The target was cobalamin adenosyltransferase from Gammaproteobacteria.

Target sequence: MLVNDSSLGWETANSIAKAACQYAADNNLRICTWVLDRHGNPLAMQRINNAPMPSTEIARGKAYTAVSFGFGTHLWQERLATKPHLLAGLNVQEGVVMFGGGLPIKHEGVIVGAIGVSGASEAQDQECAEAGIAAITQLSN

Starting binder sequence: SNGMSPVQTRQLREFIERLIAMLAKNLGLSPEEVEKMYQIMDELIAKGLREGETAEEVMLEFIDAI

In silico complex, binder last:
């Protein structure tokens, strides 16, 4: 039996990355962002000059985590605050980043990819990621 | 939301199974512990389908249950 999978296209991924960086620039933030398709393949990366050097790998990890588990990376801290043994098991997993700035990208409730942002505070990284996702609505106009 | 479509349910099962596999490896879970996690997954997905829950709601309930 075959299954149908929807996955984010590269042109839309590029627009998402640009919108996240534009939001960051407008707020005097220096970030790196990665946009991955449904299967975790990188489709777009954009780094603002002078974003912190570690931001490139961290942003990728946030996107990878969001597409791997289907929910925003900010929710890990909230849900696992009372479960330190689970946090320990998750913290050792290569490529998993459990703090804010990673969000799944959804179309009609179905996950089609993810964005990750790093370079500012967790809350600001989250805001940049949200601004990138908002570009999907603008493109459908 | 209006609950989970078949595609959303398939994605949710994939996400939970991926989480179980990662935890089993990193925490050294016994086969009995893994079996319990699969049972919790099956029960919560079935409940979510009956009650019209979203995939995110079911995932968060799973995390809370383990």

All structures and outcomes described here were computed, and none was confirmed by experiment.

The first variant, L19W in the binder's helix 1, was a poorer predicted binder than the starting design. Leu19 had rested against the target's Phe69. The indole kept that contact and reached on to target Trp76, Leu80 and Leu90, but binder Ile63 lost touch with target Phe71. The bulky ring may have won its extra contacts at the expense of packing along the binder's helix 3.

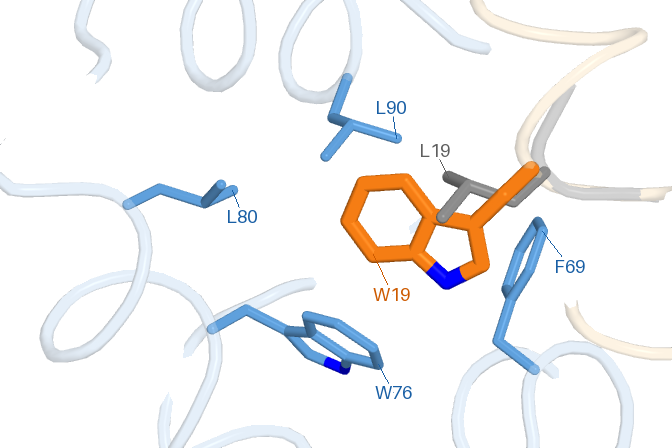
L19W, with the old side chain in gray, the new one in orange, and target Phe69, Trp76, Leu80 and Leu90 in blue. In every panel, a dashed line is a polar contact in that particular model; the text follows the consensus of the predictions, so the two can differ.

M22I, a turn further along helix 1, was expected to enhance affinity and became the incumbent. Methionine had touched target Phe69, Leu90, Gln93 and Val96, of which isoleucine kept only Phe69 and Gln93. However, binder Leu19 now reached target Leu90, and binder Lys25 formed a hydrogen bond to target Gln93. The compact, branched side chain perhaps let its neighbours settle more favorably.

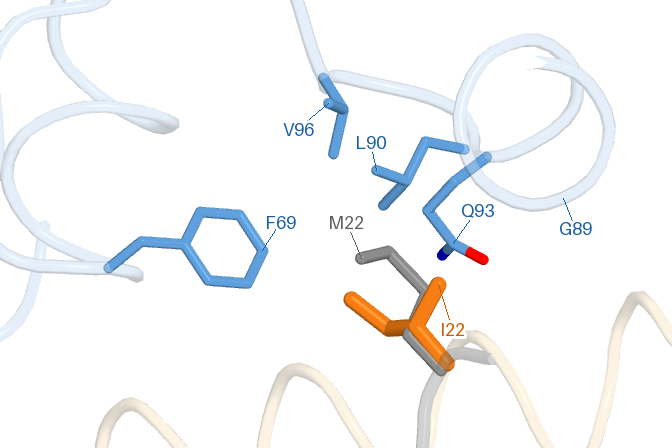
M22I beside target Phe69, Gly89, Leu90, Gln93 and Val96.

With L23Y, also in helix 1, the modelled interaction became much weaker. Leucine had lain against target Leu86, Gly89 and Leu90, whereas tyrosine met His85 and Leu86. Binder Met59, Leu60 and Ile63 also lost their respective contacts with target Phe69, Leu75 and Phe71, suggesting that the long, polar-tipped ring could not fit without disturbing helix 3.

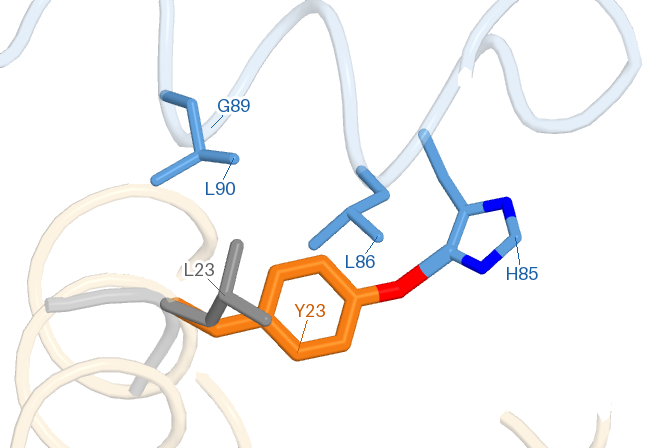
L23Y with target His85, Leu86, Gly89 and Leu90.

The I22L variant underperformed the incumbent in silico. Leucine stayed against target Gln93 but exchanged Phe69 for Leu90. Since the two side chains are isomers, shape was the likely cause, with branching close to the backbone apparently suiting this site.

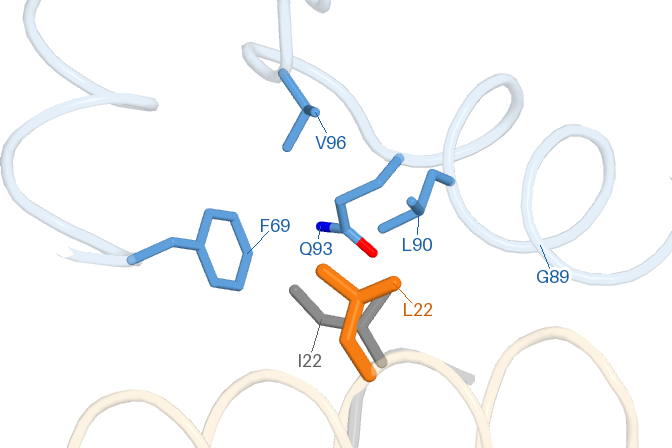
I22L among target Phe69, Gly89, Leu90, Gln93 and Val96.

In helix 3, L60V was predicted to be harmful. In the incumbent, Leu60 spanned target Phe71, Leu75 and Arg79, but valine reached only Arg79. Binder Met59 also came away from target Phe69, and binder Ile63 from target Phe71. Valine was probably too short to support this hydrophobic cluster.

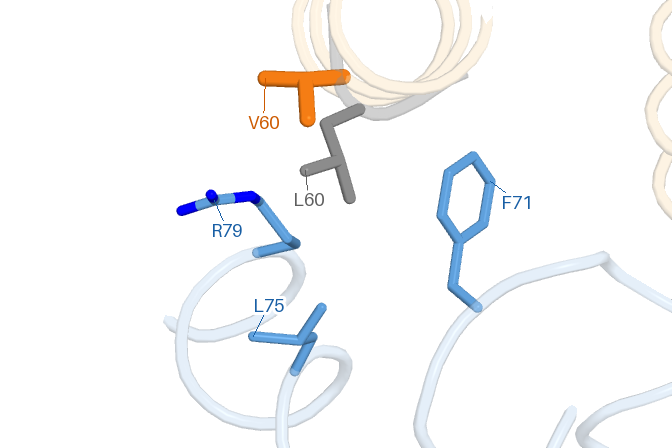
L60V facing target Phe71, Leu75 and Arg79.

D64A, near the end of helix 3, left predicted affinity essentially unchanged, and the incumbent stayed. Alanine gave up the salt bridge to target Arg79 while its backbone kept a hydrogen bond to target Lys83. Binder Leu60 also lost target Leu75. The salt bridge seemed to add little, as often happens when water competes for the charges.

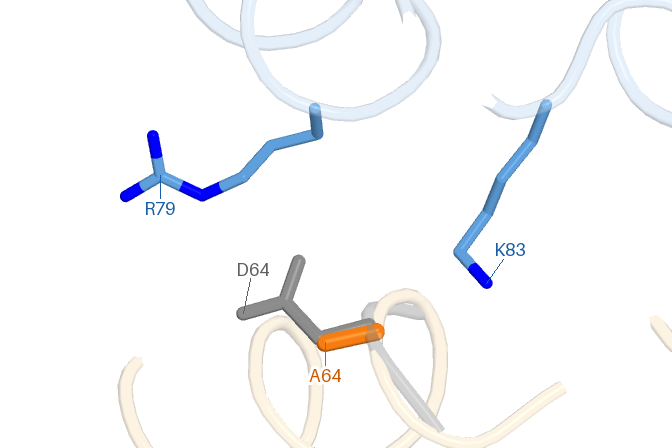
D64A with target Arg79 and Lys83.

The next mutation, L60F, strengthened the modelled interaction and joined M22I in the incumbent. Phenylalanine touched the same target residues as leucine: Phe71, Leu75 and Arg79. The contacts alone therefore did not explain the gain, but a broad aromatic face plausibly covered the patch more fully. That would fit the predicted rise from valine through leucine to phenylalanine.

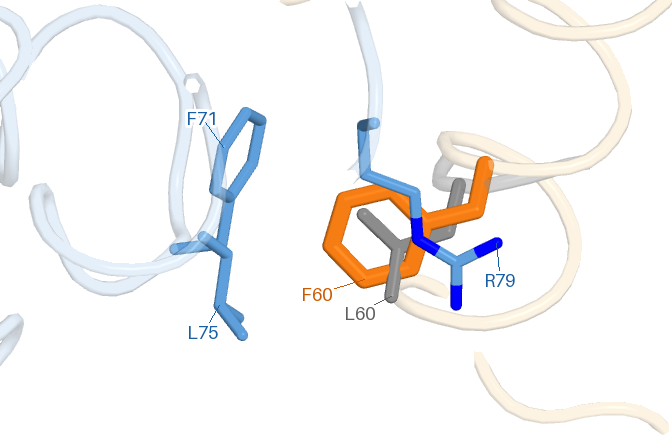
L60F against target Phe71, Leu75 and Arg79.

I66V, at the binder's C-terminus, was predicted to be harmless, though it was not carried forward. Both side chains leaned on target Leu86, so isoleucine's extra carbon appeared dispensable at this loop position.

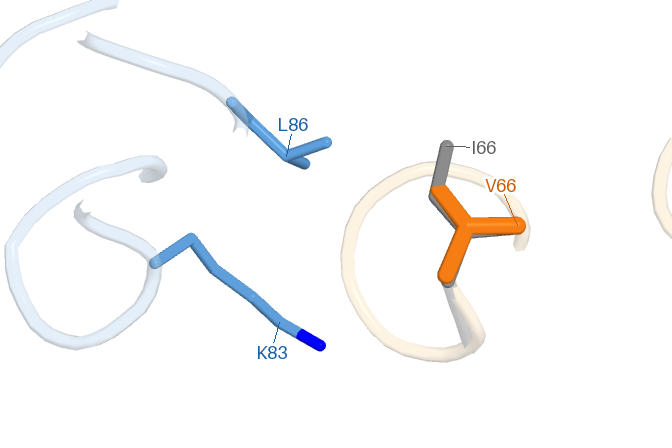
I66V near target Lys83 and Leu86.

Early in helix 1, V7T performed about as well as the incumbent in silico and was not retained. Threonine preserved valine's contact with target Val110. The two have nearly the same shape, and the site seemed indifferent to a hydroxyl replacing a methyl.

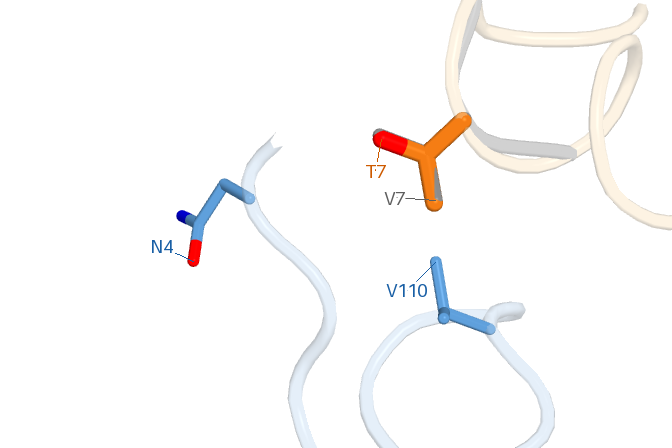
V7T alongside target Asn4 and Val110.

R18K, in the middle of helix 1, made no appreciable difference to predicted binding, and arginine stayed. Arg18 had lain against target Ser68 and donated a hydrogen bond to its backbone. Lysine kept only the packing, which suggested that the hydrogen bond was not essential.

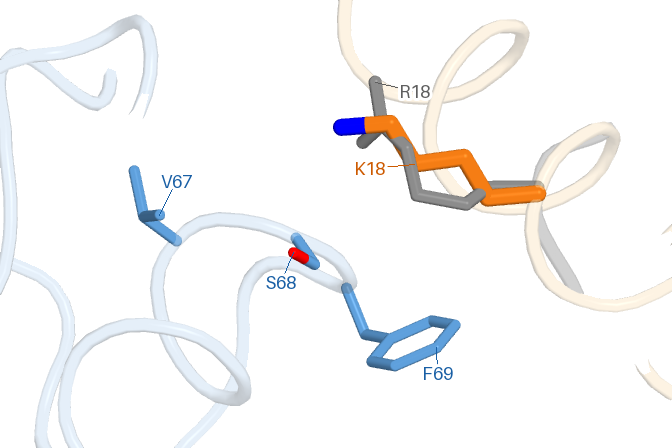
R18K with target Val67, Ser68 and Phe69.

At the same position, R18S was expected to reduce affinity. Serine lost the hydrogen bond as well, but it also merely grazed target Ser68 and Phe69. Taken with the lysine result, this pointed to a need for a side chain long enough to lie against the target, although a role for positive charge could not be excluded.

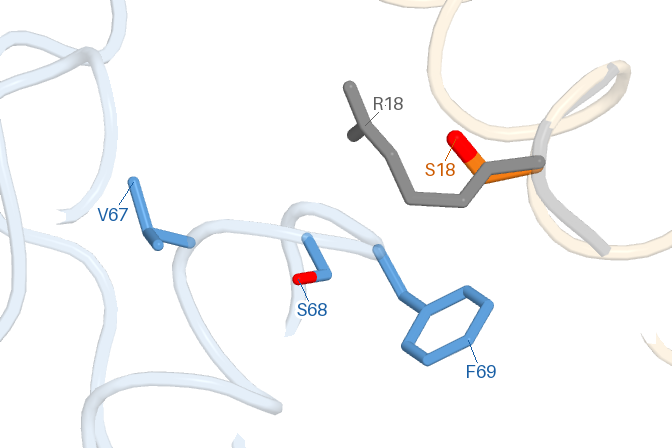
R18S with target Val67, Ser68 and Phe69.

F15L, a turn earlier in helix 1, was neutral in silico and did not replace the incumbent. Phenylalanine had covered target Ser68, Phe69, Gly70 and Ile111, while leucine met only Phe69. Elsewhere, binder Glu56 gained a salt bridge to target Lys106, and binder Met59 lost target Phe69. Either these changes balanced out, or the ring contributed less than its footprint implied.

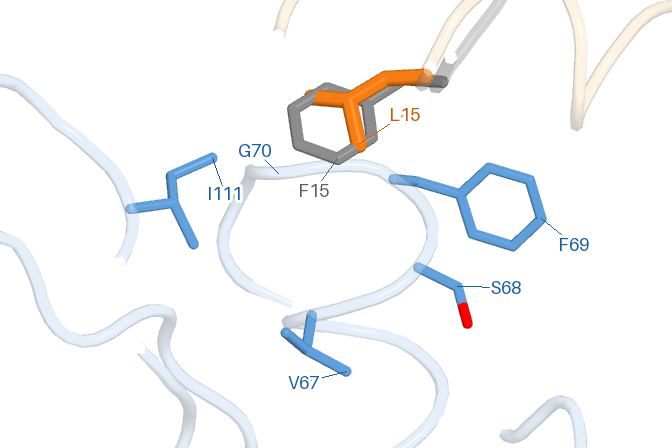
F15L beside target Val67, Ser68, Phe69, Gly70 and Ile111.

The helix 1 mutation Q11F gave a poorer predicted binder. Glutamine had nestled against target Arg38 and Ile111, with a hydrogen bond to the Ile111 backbone. Phenylalanine touched target Asp5, Arg38 and Val110 but could not make that bond. Binder Arg10 also lost its hydrogen bond to the backbone of target Asn4, and binder Gln8 and Glu56 no longer packed against target Gly109 and Phe71, respectively. The amide probably helped to hold this end of the helix in register.

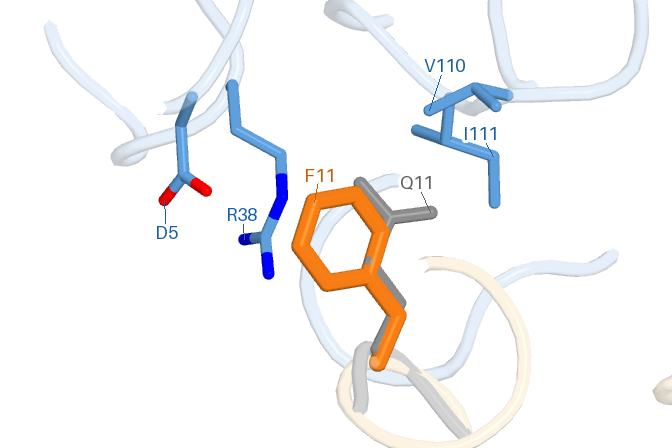
Q11F among target Asp5, Arg38, Val110 and Ile111.

L19V weakened the modelled interaction. Valine kept target Phe69 but fell short of Leu90. Binder Ile22 and Leu23 picked up that leucine, and binder Leu27 met target His85, yet binder Met59 and Ile63 parted from target Phe69 and Phe71, respectively. Because tryptophan had also loosened helix 3, leucine appeared to be the best-fitting size of those tried.

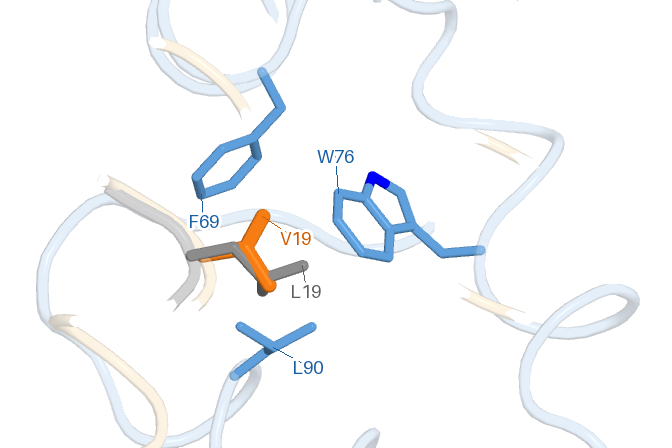
L19V with target Phe69, Trp76 and Leu90.

F15G outperformed the incumbent in silico and took its place. Removing the ring gave up the packing against target Ser68, Phe69, Gly70 and Ile111, leaving only glancing contact with Ser68 and Phe69. Binder Arg18 also came close to target Arg38, normally an unfavorable pairing of like charges. The contacts did not explain the gain, and glycine usually destabilizes a helix. Relief of crowding was one possibility, though the smaller reduction to leucine had brought no benefit.

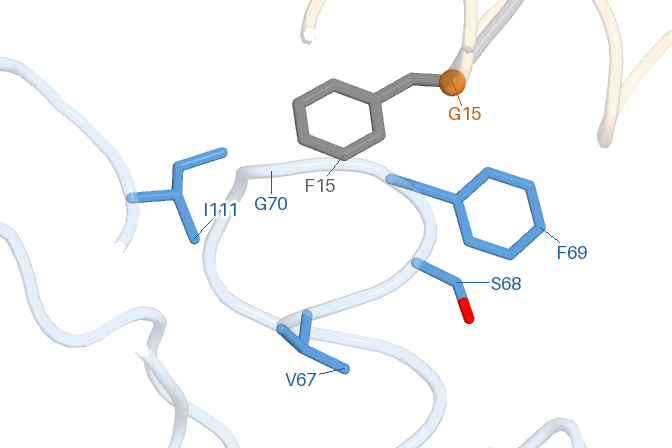
F15G beside target Val67, Ser68, Phe69, Gly70 and Ile111.

K25R, late in helix 1, was predicted to be neither helpful nor harmful, so lysine remained. The hydrogen bond from Lys25 to target Gln93 gave way to a faint contact from arginine, implying that this bond carried little weight on its own.

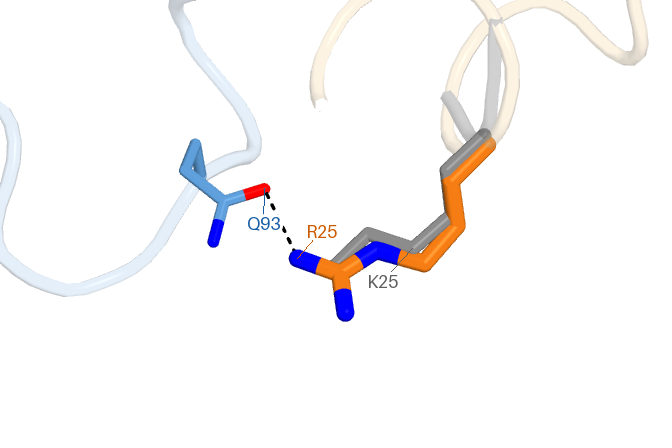
K25R next to target Gln93.

The best design overall combined F15G, M22I and L60F. It was a far better predicted binder than the start, and its interface was modelled with confidence.

Final binder sequence: SNGMSPVQTRQLREGIERLIAILAKNLGLSPEEVEKMYQIMDELIAKGLREGETAEEVMFEFIDAI

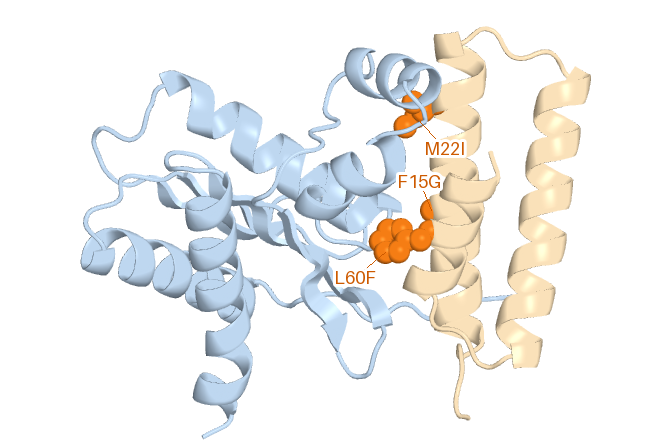
The final complex, with the target in pale blue, the binder in pale orange, and the side chains that differ from the start as orange spheres.

Taken together, the predictions favored a binder that laid closely fitted hydrophobic side chains from helices 1 and 3 over target Phe69, Phe71, Leu75, Leu86 and Leu90. On the binder, that meant leucine at 19 and 23, isoleucine at 22 and phenylalanine at 60. Beside this core, they favored glutamine at 11 to bond with the target backbone, a long side chain such as arginine or lysine at 18, and, for unclear reasons, glycine at 15. Binder positions 7, 25, 64 and 66 tolerated the substitutions tried. The salt bridges from binder Arg10 and Glu14 to target Asp5 and Arg38, and the hydrogen bonds from binder Asn26 to target Gly89 and Gln93, were present in both the starting and final models but were never tested directly.

The predictions disfavored large aromatic rings at binder positions 11, 19 and especially 23, leucine at 22, and short side chains at 18, 19 and 60. Several of these mutations also cost contacts elsewhere in the interface, so a side chain that let both helices sit well seemed to matter more than one that touched more of the target.